# Shaping an antibody interface on ZapA

The target is cell division protein ZapA from Bacillus thuringiensis: MSQQKGKKSRINVEIYGQQYSVVGDESTSHIRMVAAIVDDKMRELNAKNPSLDTSRLAVLTAVNVIHDYIKLKEEHEKLKESMTKKGME

The starting binder is an antibody Fv: VH: EVQLVQSGAEVKKPGSSVKVSCKASGGTLSGYFVSWVRQAPGQGLEWMGGILPISGTTNYAQKFQGRVTITADESTSTAYMELSSLRSEDTAVYYCARPNSTDPIYQYDLLSWGQGTLVTVSS VL: NFMLTQPHSVSESPGKTVTISCTRSSGKGKLPYVYWYQQRPGSAPTTVIYRDDERPSGVPDRFSGSIDSSSNSASLTISGLKTEDEADYYCQSFSVWKKIIVFGGGTKLTVL

Predicted complex (target, then binder):
């Protein structure tokens, strides 16, 4: 089974009412899923912050996503340490 | 190939609790997010919540928050779902399911299913 | 509220093709991944499609999944219908931020 080296996926996605062309190494299904998750977060935050314009809403979304990423990264490191101690056997 | 083997059917009275077990055979639950899904007679599938056994982290559907407790015992590769304050509408088949990957982005994959446990709530 | 809408029932003749839809019908969010489950009476569900269009080992390639972003919907397509395909079919998706899994109401497939 050969891997298609260097090939990139390109897909148009809609995020919070705007169209974007996104290019990446992942499948188009993966890229579409990521865009859907971002869109969903923007809508959640807009419901809690209805006075924000779209630009500020996007920045707030990025802040929240990075915060959650940092928390997930910390949890992942703890999981790796726990599995190493338990799974070394 | 992992198999999820659940405890046997239960008959319960209203107001009591039930605890259903889900044991991994031919694999493990550690590092895999284990979900609990129920199905009332003639009805569809309903997600109740889940657990990541190695950390003990749980997520519950809002409908069951306060009544459901999901736990795991890593030493026996067993997850448990306990539902309290039972009512007749809690009569259902309860399933456990897990992904085939420990990657957190795939925790919503329900790829391995238990056989189901019928819980009947009647006077 | 995050809801998935499926037709209550579909029917088609053996050898033909059927498509079962799954639409996010409430709220304004986009569908992330969609999953499909087959359930015969008295049995546990089995996964026939995961992550939009992937088939678990043992699922025949006449089962396929697709997404239509313009209608915010997913479809399960079963070609070359066999009588053993007669079952209930459920779609499933999720919300990462609400940390929930959501199922569609189910579709009864009858093979006439």
């Amino acid at each position: 089974m050969s891997q298609q080296k260097g090939k990139k996926s390109r897909i148009n996605v809609e995020i919070y009412g705007q169209q974007y062309s996104v290019v990446g190494d992942e499948s188009t299904s993966h890229i579409r899923m990521v865009a859907a998750i971002v869109d969903d977060k923007m809508r959640e935050l807009n419901a809690k912050n209805p006075s924000l314009d779209t630009s500020r809403l996007a920045v707030l979304t990025a802040v929240n996503v990075i915060h959650d990423y940092i928390k997930l990264k910390e949890e992942h490191e703890k999981l790796k340490e726990s599995m190493t101690k338990k799974g070394m056997e | 190939e992992v198999q999820l083997v659940q405890s046997g059917a239960e008959v319960k009275k209203p107001g009591s609790s039930v605890k259903v077990s889900c044991k991994a055979s031919g694999g493990t639950l550690s590092g895999y997010f284990v979900s609990w899904v129920r199905q009332a007679p003639g009805q569809g599938l309903e997600w109740m919540g889940g657990i990541l056994p190695i950390s003990g982290t749980t997520n519950y559907a809002q409908k069951f928050q306060g009544r459901v407790t999901i736990t795991a015992d890593e030493s026996t590769s067993t997850a448990y779902m306990e539902l309290s304050s039972l009512r007749s509408e809690d009569t259902a088949v309860y399933y456990c399911a897990r992904p085939n990957s420990t990657d957190p982005i795939y925790q919503y994959d329900l790829l391995s299913w238990g056989q189901g446990t019928l819980v009947t709530v009647s006077s | 509220n995050f809801m998935l809408t499926q037709p209550h029932s579909v029917s088609e003749s053996p050898g033909k093709t059927v498509t079962i839809s799954c639409t996010r019908s409430s709220g304004k969010g986009k569908l992330p991944y969609v999953y499909w489950y087959q359930q015969r009476p008295g049995s546990a569900p089995t996964t026939v499609i995961y992550r939009d269009d992937e088939r678990p080992s043992g699922v025949p390639d006449r089962f396929s999944g697709s997404i239509d972003s313009s209608s915010n919907s997913a479809s399960l397509t079963i070609s070359g219908l066999k009588t053993e395909d007669e079952a209930d079919y459920y779609c499933q998706s999720f919300s990462v931020w609400k940390k929930i899994i959501v199922f569609g109401g189910g579709t009864k497939l009858t093979v006439l």

Binder residues are marked HC (heavy chain) or LC (light chain) and numbered sequentially along each chain. Unmarked residues belong to ZapA.

The site is mostly helical. The light chain covers the stretch from S29 to R43 and reaches E14 and V65, while the heavy chain meets the stretch from L72 to K86.

All structures and effects here come from a prediction model, with no binding measured. Each trial alters the best design so far, called the template, and is compared with it.

## The heavy-chain edge and the light-chain loops

Trial 1. HC T28, in CDR-H1, has no steady target contact. What does HC T28Y do?

Result: The ranking hardly moves, and the template stays. The tyrosine only grazes M88, probably too little contact to matter.

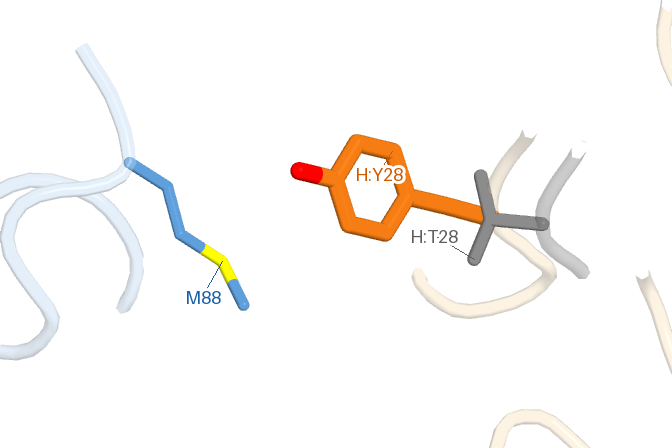
HC T28Y near M88, with the old side chain gray, the new one orange and target residues blue. In every panel, a dashed line is a polar contact in that particular model; some don't hold up in repeat predictions, and the text doesn't count them.

Trial 2. HC I54 (CDR-H2) rests on L79 and M83, and LC R51 (CDR-L2) grazes S29. LC W97 (CDR-L3) lies against I37, D40, K41 and V65 and hydrogen-bonds to the I37 backbone. How does HC I54M with LC R51L/W97F fare?

Result: It ranks worse. The methionine trades M83 for E75, and the leucine still grazes S29. Phenylalanine, smaller and lacking the indole NH, loses V65 and the hydrogen bond, a plausible but unisolated cause.

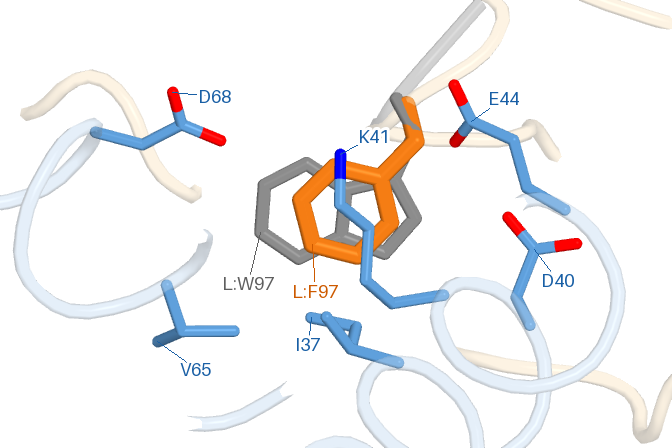
LC W97F with I37, D40, K41 and V65.

Trial 3. LC P32, in CDR-L1, hydrogen-bonds to R32 through its backbone. What follows from LC P32V?

Result: The predicted effect is negative. The backbone bond survives, but a salt bridge from framework LC R24 to D40 disappears. Proline's rigidity may help set the loop's shape.

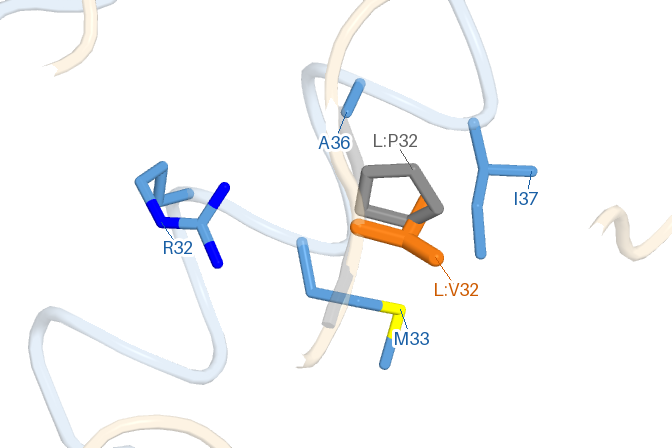
LC P32V with R32, M33, A36 and I37.

Trial 4. LC W97 spans I37, D40, K41 and V65. What happens with LC W97H?

Result: The design comes out about level, so tryptophan stays. Histidine gives up V65 and the bond to I37, but reaches E44 and hydrogen-bonds to D40 and the K41 backbone. These polar contacts may offset the smaller ring.

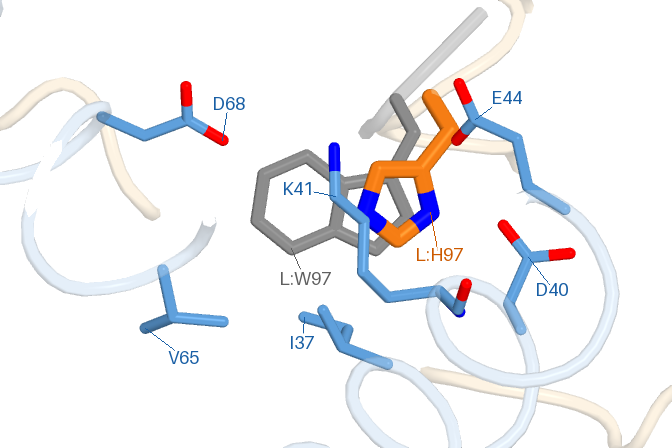
LC W97H with I37, D40, K41, E44 and V65.

Trial 5. In CDR-L1, LC K30 forms a salt bridge with E14 and touches A36 and D39, while LC Y33 covers S29, H30 and M33. What does LC K30T/Y33M do?

Result: It comes out behind in the prediction. The complex cannot be placed reliably, so no new contacts can explain why.

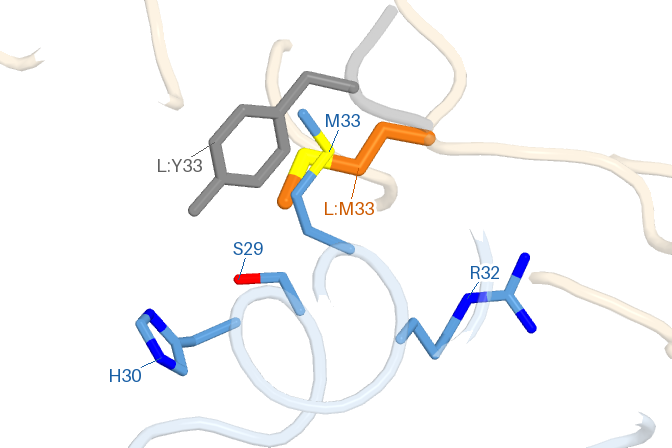
LC Y33M with S29, H30, R32 and M33.

Trial 6. LC G29 skims D39, D40 and R43, LC K30 pairs with E14, and LC V96 touches I37. How does LC G29R/K30M/V96I compare?

Result: It ranks about the same and is not kept. The arginine forms salt bridges with D39 and D40 but sits near the positive R43. The methionine meets V13, A35 and A36 without pairing with E14, and the isoleucine stays on I37. Gains and losses seem to cancel.

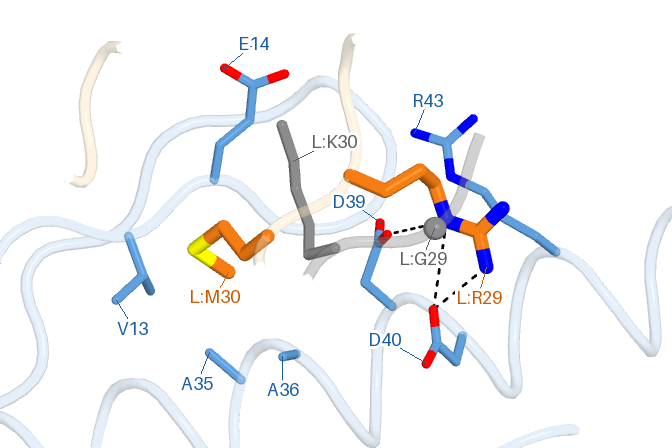
LC G29R/K30M with V13, E14, A36, D39, D40 and R43.

## Around L79 and M33

Trial 7. HC I54 sits against L79 and M83. What is the effect of HC I54Y?

Result: The design ranks slightly better and becomes the template. Tyrosine lies on K78 and L79, where its broad ring may suit both the leucine and the hydrocarbon part of the lysine.

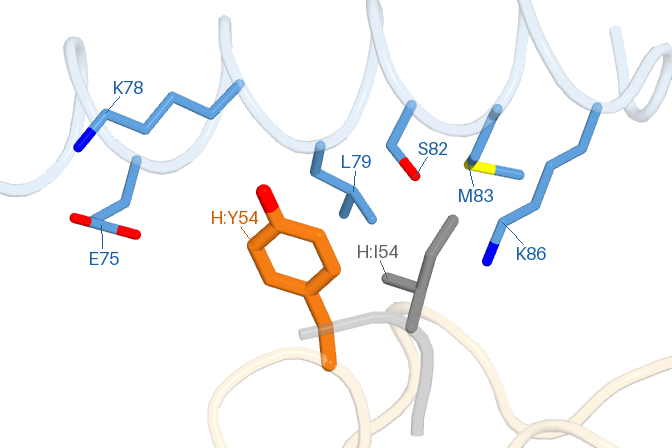
HC I54Y with K78, L79, S82 and M83.

Trial 8. HC S30 (CDR-H1) just brushes L79, HC T102 (CDR-H3) has no steady partner, and LC Y33 touches H30 and M33. What comes of HC S30Y/T102V with LC Y33F?

Result: The modelled interaction gets stronger, and all three substitutions carry forward. HC Y30 spreads over L79, M83, K86 and M88 and hydrogen-bonds to S82. HC V102 meets M83, and LC F33 keeps M33. Covering the nonpolar patch around M83 probably helps, though the contributions cannot be separated.

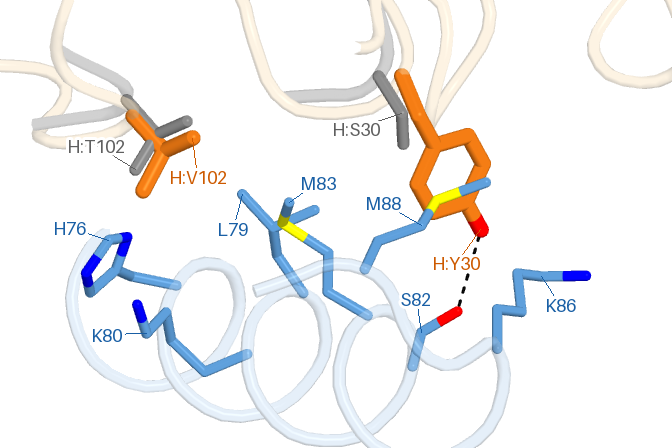
HC S30Y/T102V with L79, S82, M83, K86 and M88.

Trial 9. HC Y30 now covers that patch, HC G31 skims L79 and M83, and LC F33 rests on M33. What does HC Y30Q/G31V with LC F33N do?

Result: It ranks far worse. The glutamine retains only S82 and M88. The new valine reaches L79 and M83, but HC V102 loses M83. The asparagine touches M33 and bonds to the S29 backbone. New hydrogen bonds apparently fail to make up for two lost rings.

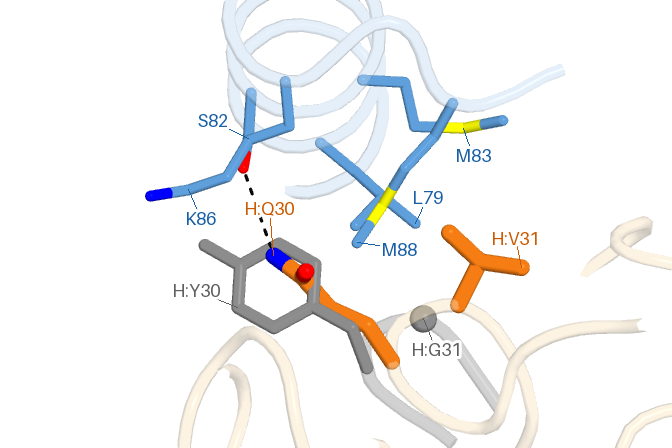
HC Y30Q/G31V with L79, S82, M83 and M88.

## Around D40 and along the heavy-chain contacts

Trial 10. LC E54 (CDR-L2) makes no steady contact, and LC S95 (CDR-L3) lightly touches D40. How does LC E54K/S95R fare?

Result: The predicted effect is positive, and both enter the template. LC R95 lies against D40 and forms a salt bridge with it, the likelier source of the gain. LC K54 has no steady partner, though its charge could contribute from a distance.

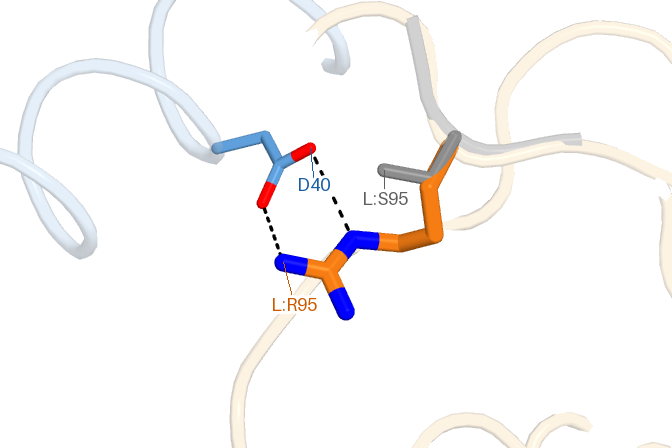
LC S95R with D40.

Trial 11. HC Y30 covers the M83 patch, HC P104 (CDR-H3) touches L72 and H76, and LC F33 meets H30 and M33. What happens with HC Y30S/P104V and LC F33M?

Result: The design falls far behind in the prediction. The serine merely brushes L79, the valine keeps only L72, and the methionine only M33. All three lose contacts, so the cost may be shared.

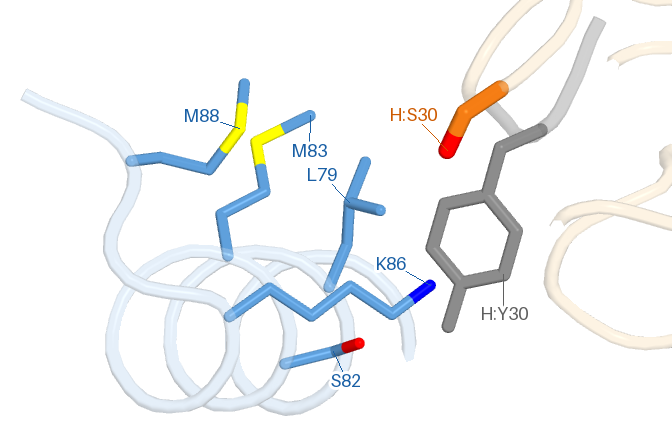
HC Y30S with L79, S82, M83, K86 and M88.

Trial 12. HC Y54 lies along K78, L79 and S82, and LC R95 pairs with D40. What follows from HC Y54V with LC R95S?

Result: The modelled interaction gets much weaker. Valine reaches only L79, and serine replaces the salt bridge with a hydrogen bond. HC Y30 also loses L79, M83 and its bond to S82, suggesting that the two tyrosines support each other.

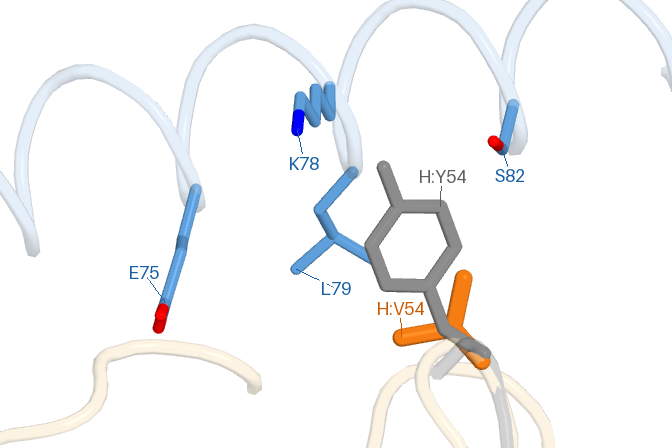
HC Y54V with E75, K78, L79 and S82.

Trial 13. HC P104 touches L72 and H76, LC K30 meets E14 and A36, and LC F33 meets H30 and M33. How does HC P104V with LC K30G/F33M compare?

Result: It ranks far worse, with no dependable arrangement of the complex to interpret. As in trial 5, the CDR-L1 lysine and aromatic ring are removed together, which may unsettle that loop's hold.

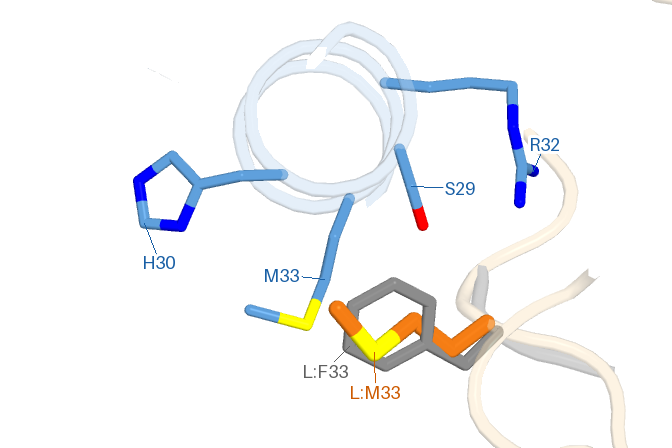
LC F33M with S29, H30, R32 and M33.

Trial 14. HC P104 rests against L72 and H76. What does HC P104W do alone?

Result: The predicted effect is neutral, and proline stays. Tryptophan touches only L72, while HC D103 gains a hydrogen bond to H76. The extra bulk seems to find no additional surface.

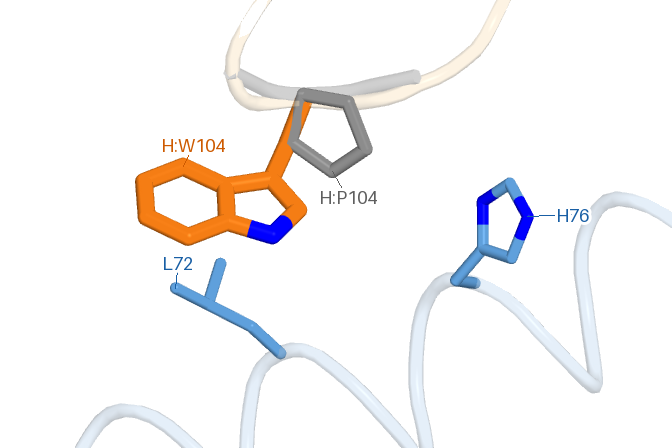
HC P104W with L72 and H76.

## The light chain from E14 to R43

Trial 15. LC F94, in CDR-L3, has no steady target contact. What comes of LC F94Y?

Result: It comes out ahead in the prediction and becomes the template. The tyrosine only grazes M33, and LC K30 regains D39. These small changes do not clearly explain the gain.

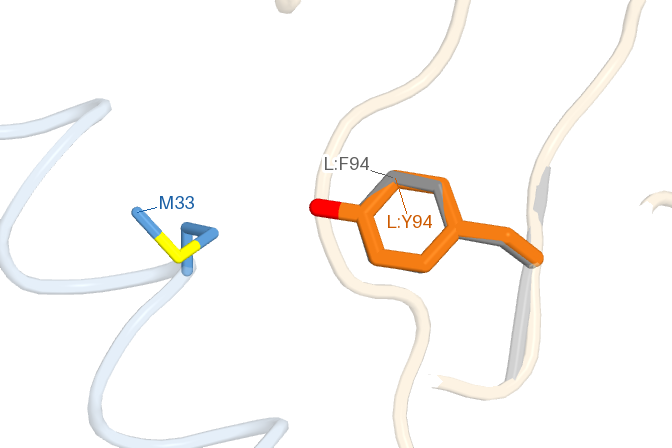
LC F94Y with M33.

Trial 16. LC F33 rests on M33. What is the effect of LC F33T?

Result: The predicted effect is strongly negative. Threonine scarcely reaches R32 and M33, and HC I105 loses M33 too. This single substitution suggests that the ring both covers the methionine and helps seat CDR-H3 beside it.

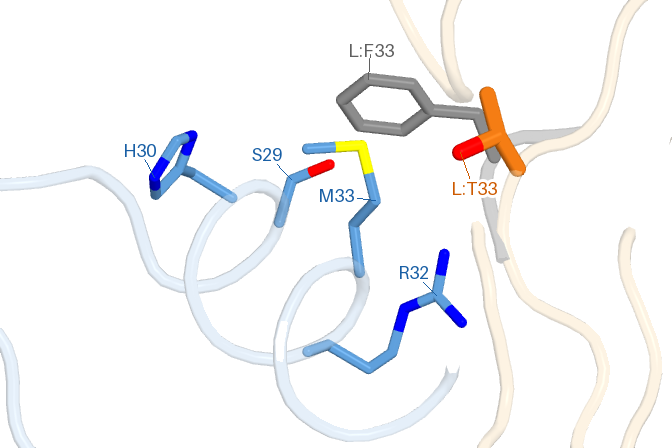
LC F33T with S29, H30, R32 and M33.

Trial 17. HC D103 skims H76, LC F33 lies on M33, and LC Y94 grazes the same methionine. How does HC D103P with LC F33M/Y94A fare?

Result: The design ranks far worse. The proline still skims H76 and LC M33 touches the target's M33, but the alanine has no steady contact. Contacts with R43, K78 and L79 are also disrupted, so the substitutions may shift how both chains sit.

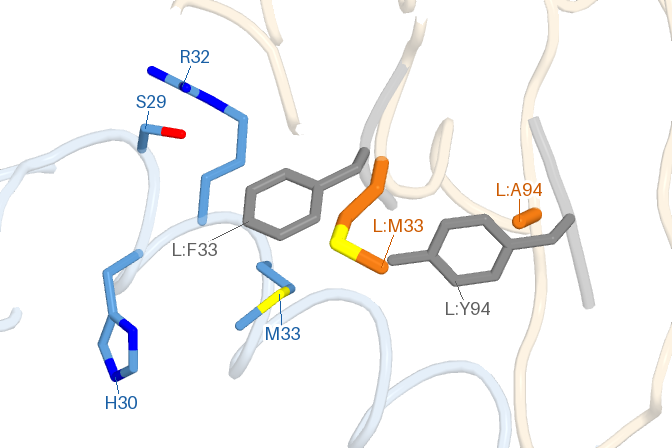
LC F33M/Y94A with S29, H30, R32 and M33.

Trial 18. The backbones of LC K28 and LC L31 hydrogen-bond to R43 and R32 respectively, and LC K30 pairs with E14. What happens with LC K28D/K30N/L31Y?

Result: The modelled interaction becomes far weaker. The aspartate loses R43, the asparagine trades the salt bridge for a bond to the E14 backbone, and the tyrosine only brushes R32. LC P32 loses its bond to R32 as well, suggesting that the loop has moved.

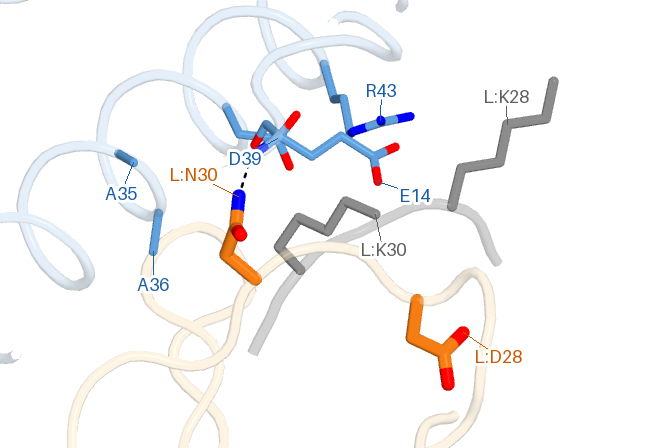
LC K28D/K30N with E14, A36, D39 and R43.

## The whole interface

The best design is the template from trial 15, carrying HC S30Y/I54Y/T102V and LC Y33F/E54K/F94Y/S95R. It ranks far better than the start, and its interface is predicted with confidence.

Its sequences are: VH: EVQLVQSGAEVKKPGSSVKVSCKASGGTLYGYFVSWVRQAPGQGLEWMGGILPYSGTTNYAQKFQGRVTITADESTSTAYMELSSLRSEDTAVYYCARPNSVDPIYQYDLLSWGQGTLVTVSS VL: NFMLTQPHSVSESPGKTVTISCTRSSGKGKLPFVYWYQQRPGSAPTTVIYRDDKRPSGVPDRFSGSIDSSSNSASLTISGLKTEDEADYYCQSYRVWKKIIVFGGGTKLTVL

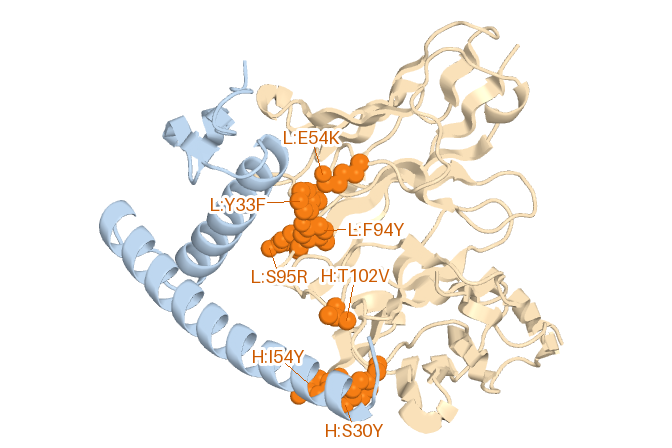
The final complex, with ZapA pale blue, the binder pale orange and side chains that differ from the start as orange spheres.

On the heavy chain, the predictions favor broad coverage of the surface from K78 to M88. Tyrosines at HC 30 and HC 54 supply it, accompanied by a small nonpolar valine at HC 102. Extra bulk at HC 28 or HC 104 brings no clear gain.

On the light chain, they favor an aromatic ring at LC 33 against M33, tyrosine at LC 94, and positive side chains facing the acidic residues: LC R95 at D40 and LC K30 at E14. The evidence for those charges comes from combined substitutions, and losing the lysine is tolerated in one design that adds a neighboring arginine. LC 97 accepts tryptophan or histidine, both rings able to hydrogen-bond.

The predictions disfavor replacing LC P32 with valine or disturbing the backbone bonds from CDR-L1 to R32 and R43. Designs that shrink the heavy-chain tyrosines, always alongside other changes, rank far worse. Every design lacking a ring at LC 33 falls behind, even when the replacement still touches M33.